Editing a nanobody against a bacterial YHS domain-containing protein

The target was a bacterial YHS domain-containing protein, possibly a single domain of it, and the binder was a 121-residue nanobody. Every structure and binding effect described here was computed, and none was measured. Residues are numbered sequentially along each chain, without an antibody numbering scheme.

Target sequence: MKGDENDPDEFSVVENKKIYFCCGSCVSKFDENQAYYIKAIPELQKKFTDAELKKIGVDKVELLEQRFCPIYPERIINPNSKTIEYKGKTIYLWSSSAARRWARDADRYYEEAVNAGILK

Starting nanobody: EVQLVESGGGTVQPGGSLRLSCEVSGTTIIYYDTGWDRQAPGKQRELVATIINFGRIEYADSVKGRFAISRDKDKNTVYLEMNNLKPEDTAVYYCDVELSVMGLRDRTRSWGQGTQVTVSS

Structure prediction before any mutation:
């Protein structure tokens, strides 16, 4: 949920710095690949020195062409995210729930995602 | 770091049109809710229009049907097309961005120095 007051216990620690999130699912996803998300989100990179970013491994990350989930567009997907095939394209999705929603109306979600610049 | 530069303001007669631009540097606008606020002399800043990340657009009731917000991700620029301008639209218009990804609680907000819009007969 976006814009709601957040549980103060929802955070991750990277290089002795706390990064706070709205919910546990965001914390869990971030913790699956901290370097990827720090690379993907410039505002997180700013919290760390160049030495810390190298220690975290940010310099070794290659970002996917797709950045966001078409179903939950404020959610950034990563290489281990759920995938579904759509007309010969691999579509990354935030969760199994997102994949089920996608499957029920894929053509509409695809068109909306292209219009929003999430997909090509 | 993140910088926003507004342009396109000016003086126009009632019923006129202006197009505001906001060039963003130091980040990419795809991570942000992007929008326009305005502040008239002696009044509080108010929301005019916003693109909530990935396409939902909201307008203040007072500008619906007259103003159109858009953005160009390739130019990293946010626009406000203002039509049928009224004297009450006179204000400094500020472009703003608010970080809106991954449920981050640190929703860093940045805005520019503003551009003046004056609607006078």

The starting design made most of its contacts through CDR3. Its Val101, Met102 and Leu104 gathered around target Ile41, residues 102, 103 and 105 formed backbone hydrogen bonds with the target, and Asp106 made a salt bridge with target Lys47. Ile30 and Tyr31 of CDR1 and Phe54 of CDR2 lay against target Phe68, while binder Tyr32 and Leu99 met target Glu43. Each variant was made from the best design so far, the incumbent, and compared with it.

1. G26N + N53A left predicted binding essentially unchanged. Gly26 in CDR1 had only grazed target Lys46, and Asn26 found no lasting partner. Position 53 in CDR2 had none before or after. Binder Arg105 lost its hydrogen bond to the backbone of target Asp7, apparently at little cost. The starting design remained the incumbent.

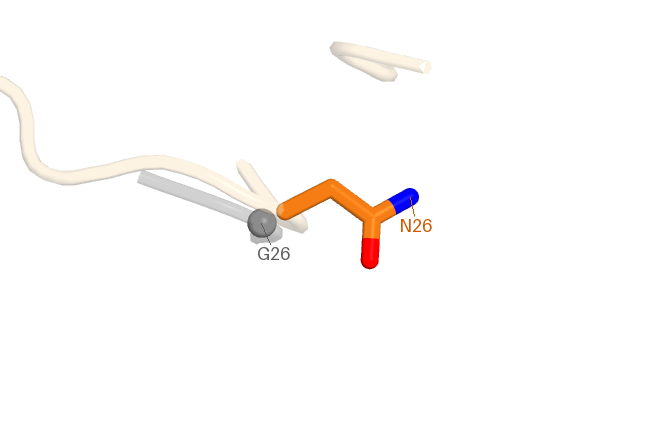
Close-up of G26N, with the old side chain gray and the new one orange; target residues, blue in these close-ups, are too distant to be drawn here. Each close-up shows one of several predicted models, with close polar atoms joined by dashes; the discussion ignores those that don't recur across predictions.

2. With S100N + T108S, predicted binding was improved. Ser100 in CDR3 had brushed target Glu74, whereas Asn100 made no steady contact, and position 108 had no regular partner in either form. The contacts did not explain the gain. Both edits were carried forward.

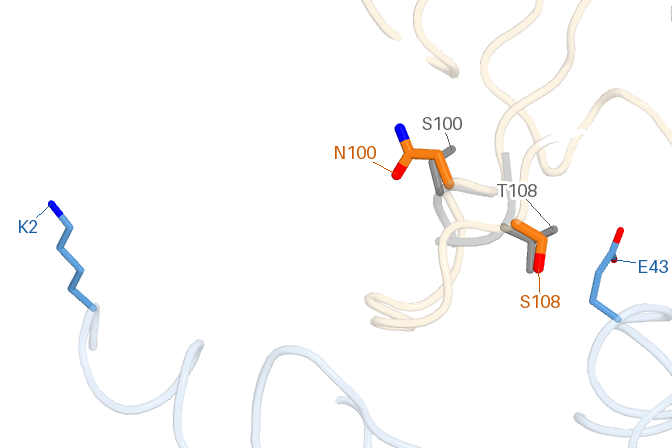
S100N + T108S, shown with target Lys2 and Glu43.

3. L104Y + R105G was predicted to impair binding severely. In CDR3, Leu104 had nestled against target Phe21, Ile41 and Leu44. The larger Tyr104 reached Ile19 and Glu43 but lost Ile41, as did binder Met102. Gly105 kept the backbone hydrogen bond to target Tyr20 but gave up arginine's packing on Tyr20 and Phe21 and its bonds to the Asp7 and Phe21 backbones. Either loss could have outweighed the new contacts made by binder Val101 and Met102. The incumbent stayed.

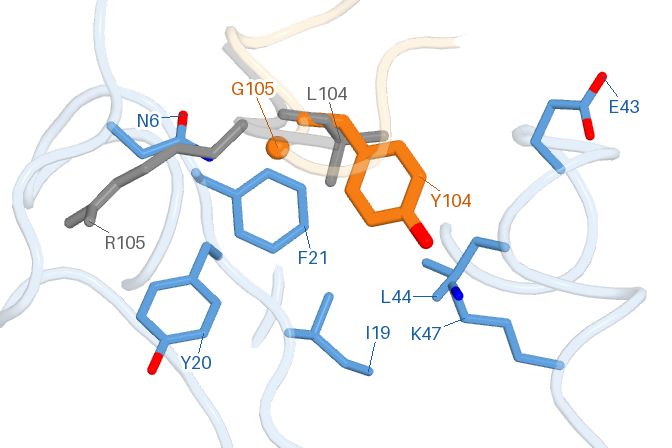
L104Y + R105G among target Ile19, Tyr20, Phe21, Glu43 and Leu44.

4. F54L + L99K gave much lower predicted affinity and was dropped. Phe54 in CDR2 had covered target Pro73 and Ile118, and Leu99 in CDR3 had rested on target Glu43. The variant could not be placed reliably, so its contacts were unknown. Leucine may have covered the nonpolar patch less well than a ring, or lysine may have fitted poorly despite the nearby acid.

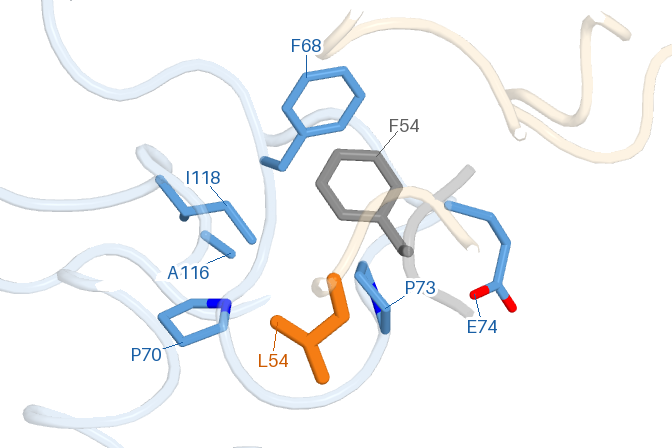
F54L beside target Phe68, Pro73, Ala116 and Ile118.

5. After I30F + G103R, predicted binding was about the same. Phe30 in CDR1 leaned on target Phe68 just as isoleucine had. Arg103 in CDR3 preserved glycine's backbone hydrogen bond to target Cys22 and added packing against Cys23 and Cys26, but brought its positive charge near target Arg75. Packing and repulsion may have cancelled. Neither edit was kept.

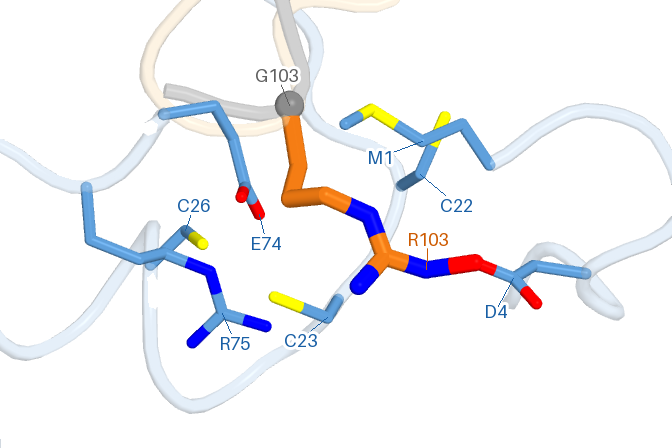
G103R with target Cys22, Cys23, Cys26 and Arg75.

6. Y31F + L104F reduced predicted binding. Tyr31 in CDR1 had hydrogen-bonded to target Arg67 and the Ala40 backbone while touching Pro42 and Phe68. Lacking the hydroxyl, Phe31 retained only Phe68. Phe104 traded target Phe21 and Ile41 for Ile19 and Lys47, and binder Met102 slipped off target Arg75. Both rings tried at 104 had lost Ile41, suggesting that leucine fitted this spot better. The incumbent was retained.

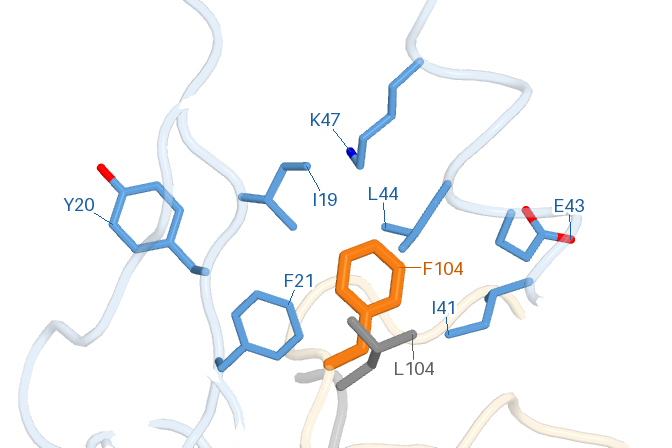
L104F surrounded by target Ile19, Phe21, Ile41, Leu44 and Lys47.

7. Y32E + G103E was computed to be strongly unfavorable and was discarded. Tyr32 in CDR1 had hydrogen-bonded to target Glu43, and Gly103 to the backbone of target Cys22. No dependable binding geometry emerged for the variant. A glutamate at 32 would plausibly repel Glu43, although Glu103 could also have contributed.

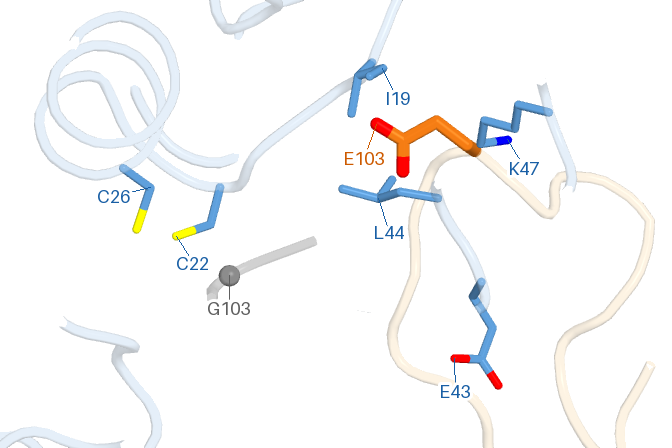
G103E, with the variant laid onto the earlier design's pose, near target Cys22, Cys26, Glu43 and Lys47.

8. For L104V + R105H, predicted affinity was far lower. Leu104 had filled the space among target Phe21, Ile41 and Leu44, while Arg105 had stretched along Tyr20 and Phe21. The variant's placement was uncertain, but both replacements were shorter and may have failed to reach these partners. The incumbent stood.

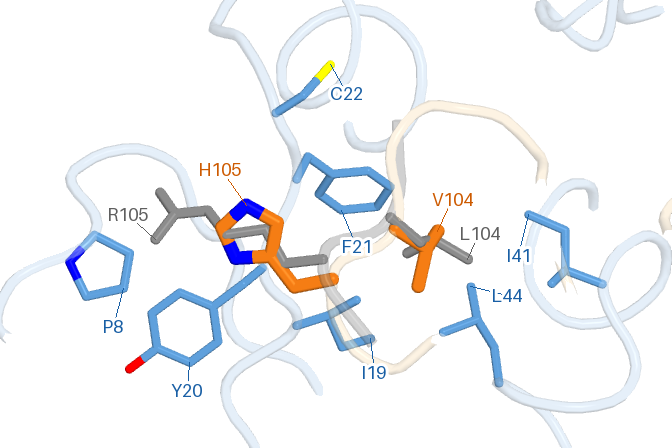
L104V + R105H next to target Pro8, Tyr20, Phe21, Ile41 and Leu44.

9. V101K + M102W sharply reduced predicted binding. In CDR3, Val101 had touched target Ile41 and Ile76, and Met102 had fitted among Tyr37, Ile41, Arg75, Ile76 and Trp94. The new complex was too uncertain to interpret. Lysine probably put a charge against nonpolar surface, and rigid tryptophan may not have fitted where flexible methionine did. Both edits were abandoned.

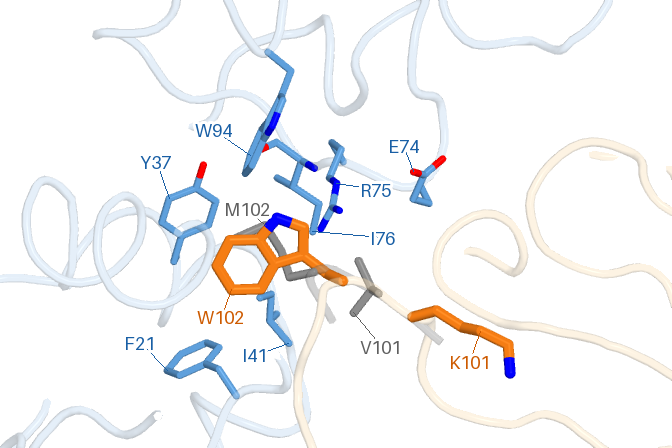
V101K + M102W with target Tyr37, Ile41, Arg75, Ile76 and Trp94.

10. T28D + R56K was predicted to improve binding. Neither position 28 in CDR1 nor position 56 in CDR2 held a steady contact with the target, before or after. An effect on loop shape or overall charge was conceivable, but the contacts offered no explanation. This variant became the incumbent.

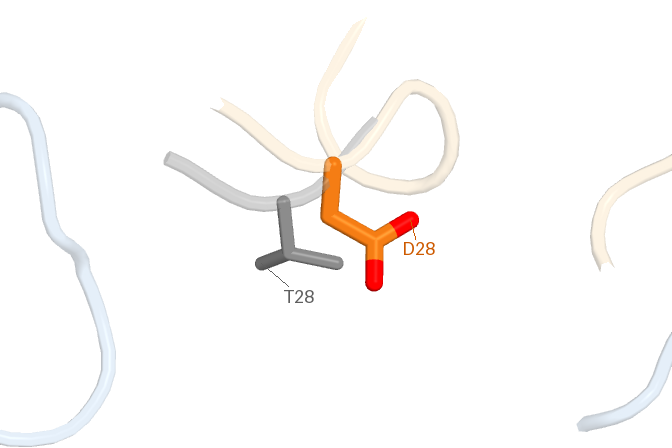
T28D, with no target residue near enough to be drawn.

11. G55T + E98R raised predicted affinity. Gly55 in CDR2 had no partner, and Thr55 just reached target Ala116, which binder Lys73 stopped touching. Position 98 in CDR3 reversed its charge without engaging the target. These small contact changes hardly accounted for the result, and neither edit could be credited alone. Both were kept.

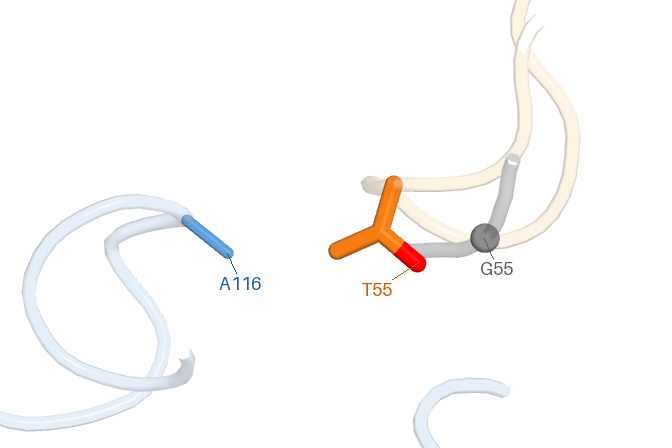
G55T near target Ala116, with the old binder laid onto the new pose.

12. With Y31V + R107E, predicted binding was greatly reduced. Val31 still touched target Phe68 but lost tyrosine's hydrogen bonds to Ala40 and Arg67 and its packing on Ala40 and Pro42. Position 107 in CDR3 had no steady contact either way. Binder Met102 also left target Ile41, and binder Arg105 lost its bond to the Phe21 backbone while gaining contact with Cys22. Removing the tyrosine seemed the likelier cause, though the charge reversal was not tested separately. The incumbent held.

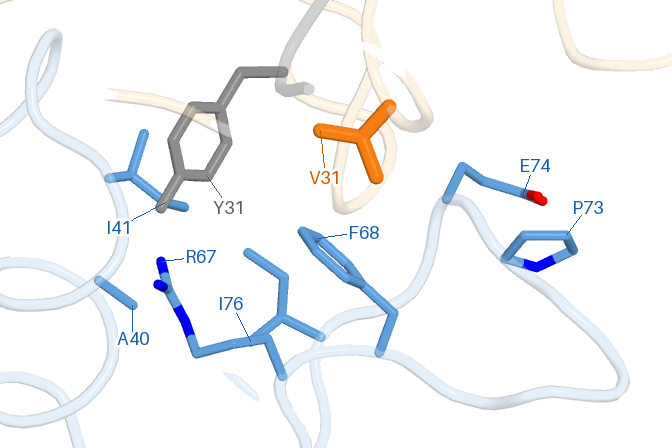
Y31V facing target Ala40, Ile41, Arg67 and Phe68.

13. Y31F + V101L was computed to be highly unfavorable. Phe31 stayed against target Pro42 and Phe68 but could not hydrogen-bond to Ala40 or Arg67. Leu101 kept valine's partners, target Ile41 and Ile76, and added Phe68. Every replacement of Tyr31 had lost those bonds and accompanied weaker predicted binding, which pointed to the hydroxyl, although crowding by leucine may have added to the loss. The edits were not adopted.

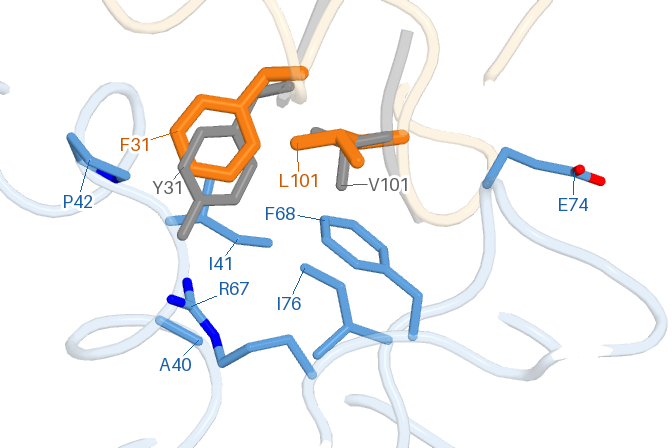
Y31F + V101L with target Ala40, Ile41, Pro42, Arg67, Phe68 and Ile76.

14. For Y32F + N53L, predicted affinity was higher. Phe32 packed against target Glu43 instead of hydrogen-bonding to it, and binder Thr27 gained a hydrogen bond to that glutamate. Asn53 had skimmed target Pro73 and Glu74, whereas Leu53 settled against Glu74. Binder Tyr31 and Leu104 also picked up target Ile76 and Ile41, respectively. Closer packing overall may have explained the gain, and the pair entered the incumbent.

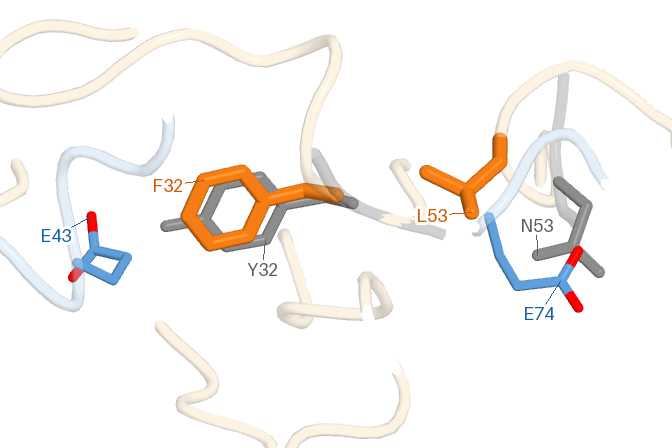
Y32F + N53L beside target Glu43 and Glu74.

15. F32I + M102E was predicted to impair binding greatly and was set aside. Phe32 had lain on target Glu43, and Met102 in the largely nonpolar pocket around Tyr37, Ile41 and Trp94. No trustworthy arrangement was found for the variant. Burying a carboxylate there would probably be costly, even with target Arg75 nearby, and losing the ring at 32 may have mattered too.

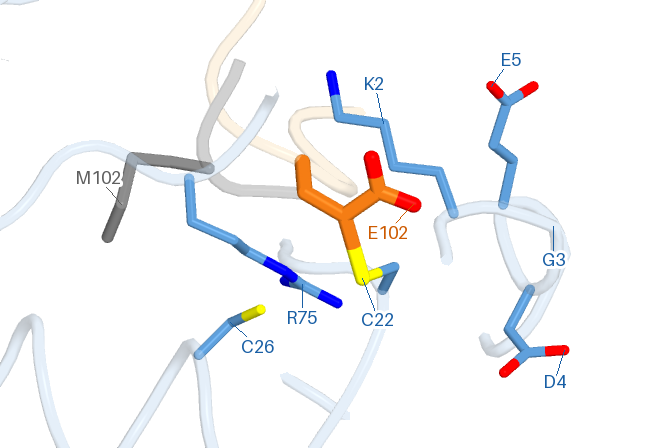
M102E with target Asp4, Glu5, Cys22, Cys26 and Arg75.

16. F32Y + V101R lowered predicted affinity by a wide margin. Tyr32 regained its hydrogen bond to target Glu43. Arg101 kept target Phe68 and reached Glu74 but abandoned Ile41 and Ile76. Binder Gly26 lost its backbone bond to target Lys46, and binder Tyr31 left Ile76. Since earlier incumbents had carried Tyr32, the charged residue at 101 was the likelier cause. The incumbent was unchanged.

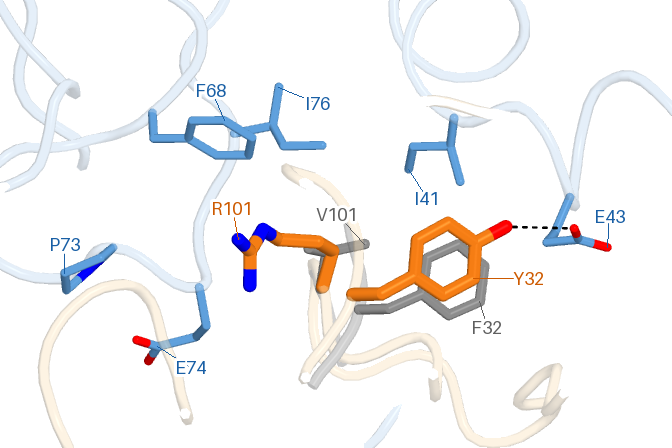
F32Y + V101R among target Ile41, Glu43, Phe68, Glu74 and Ile76.

The best design was variant 14, carrying T28D + Y32F + N53L + G55T + R56K + E98R + S100N + T108S. Its interface was modelled with confidence, and its predicted binding was greatly improved over the start.

Final nanobody: EVQLVESGGGTVQPGGSLRLSCEVSGTDIIYFDTGWDRQAPGKQRELVATIILFTKIEYADSVKGRFAISRDKDKNTVYLEMNNLKPEDTAVYYCDVRLNVMGLRDRSRSWGQGTQVTVSS

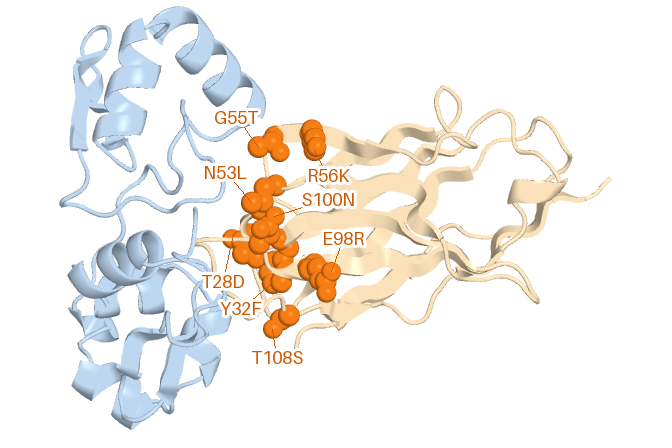
The whole final complex, with the target pale blue, the binder pale orange and side chains that differ from the start as orange spheres.

Because edits came in pairs, preferences at single positions remained inferences. The predictions favored a nonpolar CDR3 core around target Ile41: compact valine at binder position 101, flexible methionine at 102 and leucine at 104. Beside it, they favored backbone hydrogen bonds to target Tyr20, Cys22 and Glu74, with a long arginine at 105 lying along Tyr20 and Phe21. Binder Asp106 paired with target Lys47 but was never varied.

The favored designs also kept Tyr31, whose ring and hydroxyl suited target Phe68, Ala40 and Arg67, along with Phe54 over target Pro73 and Ile118. Near the target's Glu43 and Glu74, the best design offered Phe32, Leu99 and Leu53 for packing. The predictions argued against charges at 101 or 102, rings at 102 or 104, shorter side chains at 104 and 105, an acid at 32 and loss of the Tyr31 hydroxyl. All the predicted gains came from edits at the rim or away from the interface that left the core residues in place.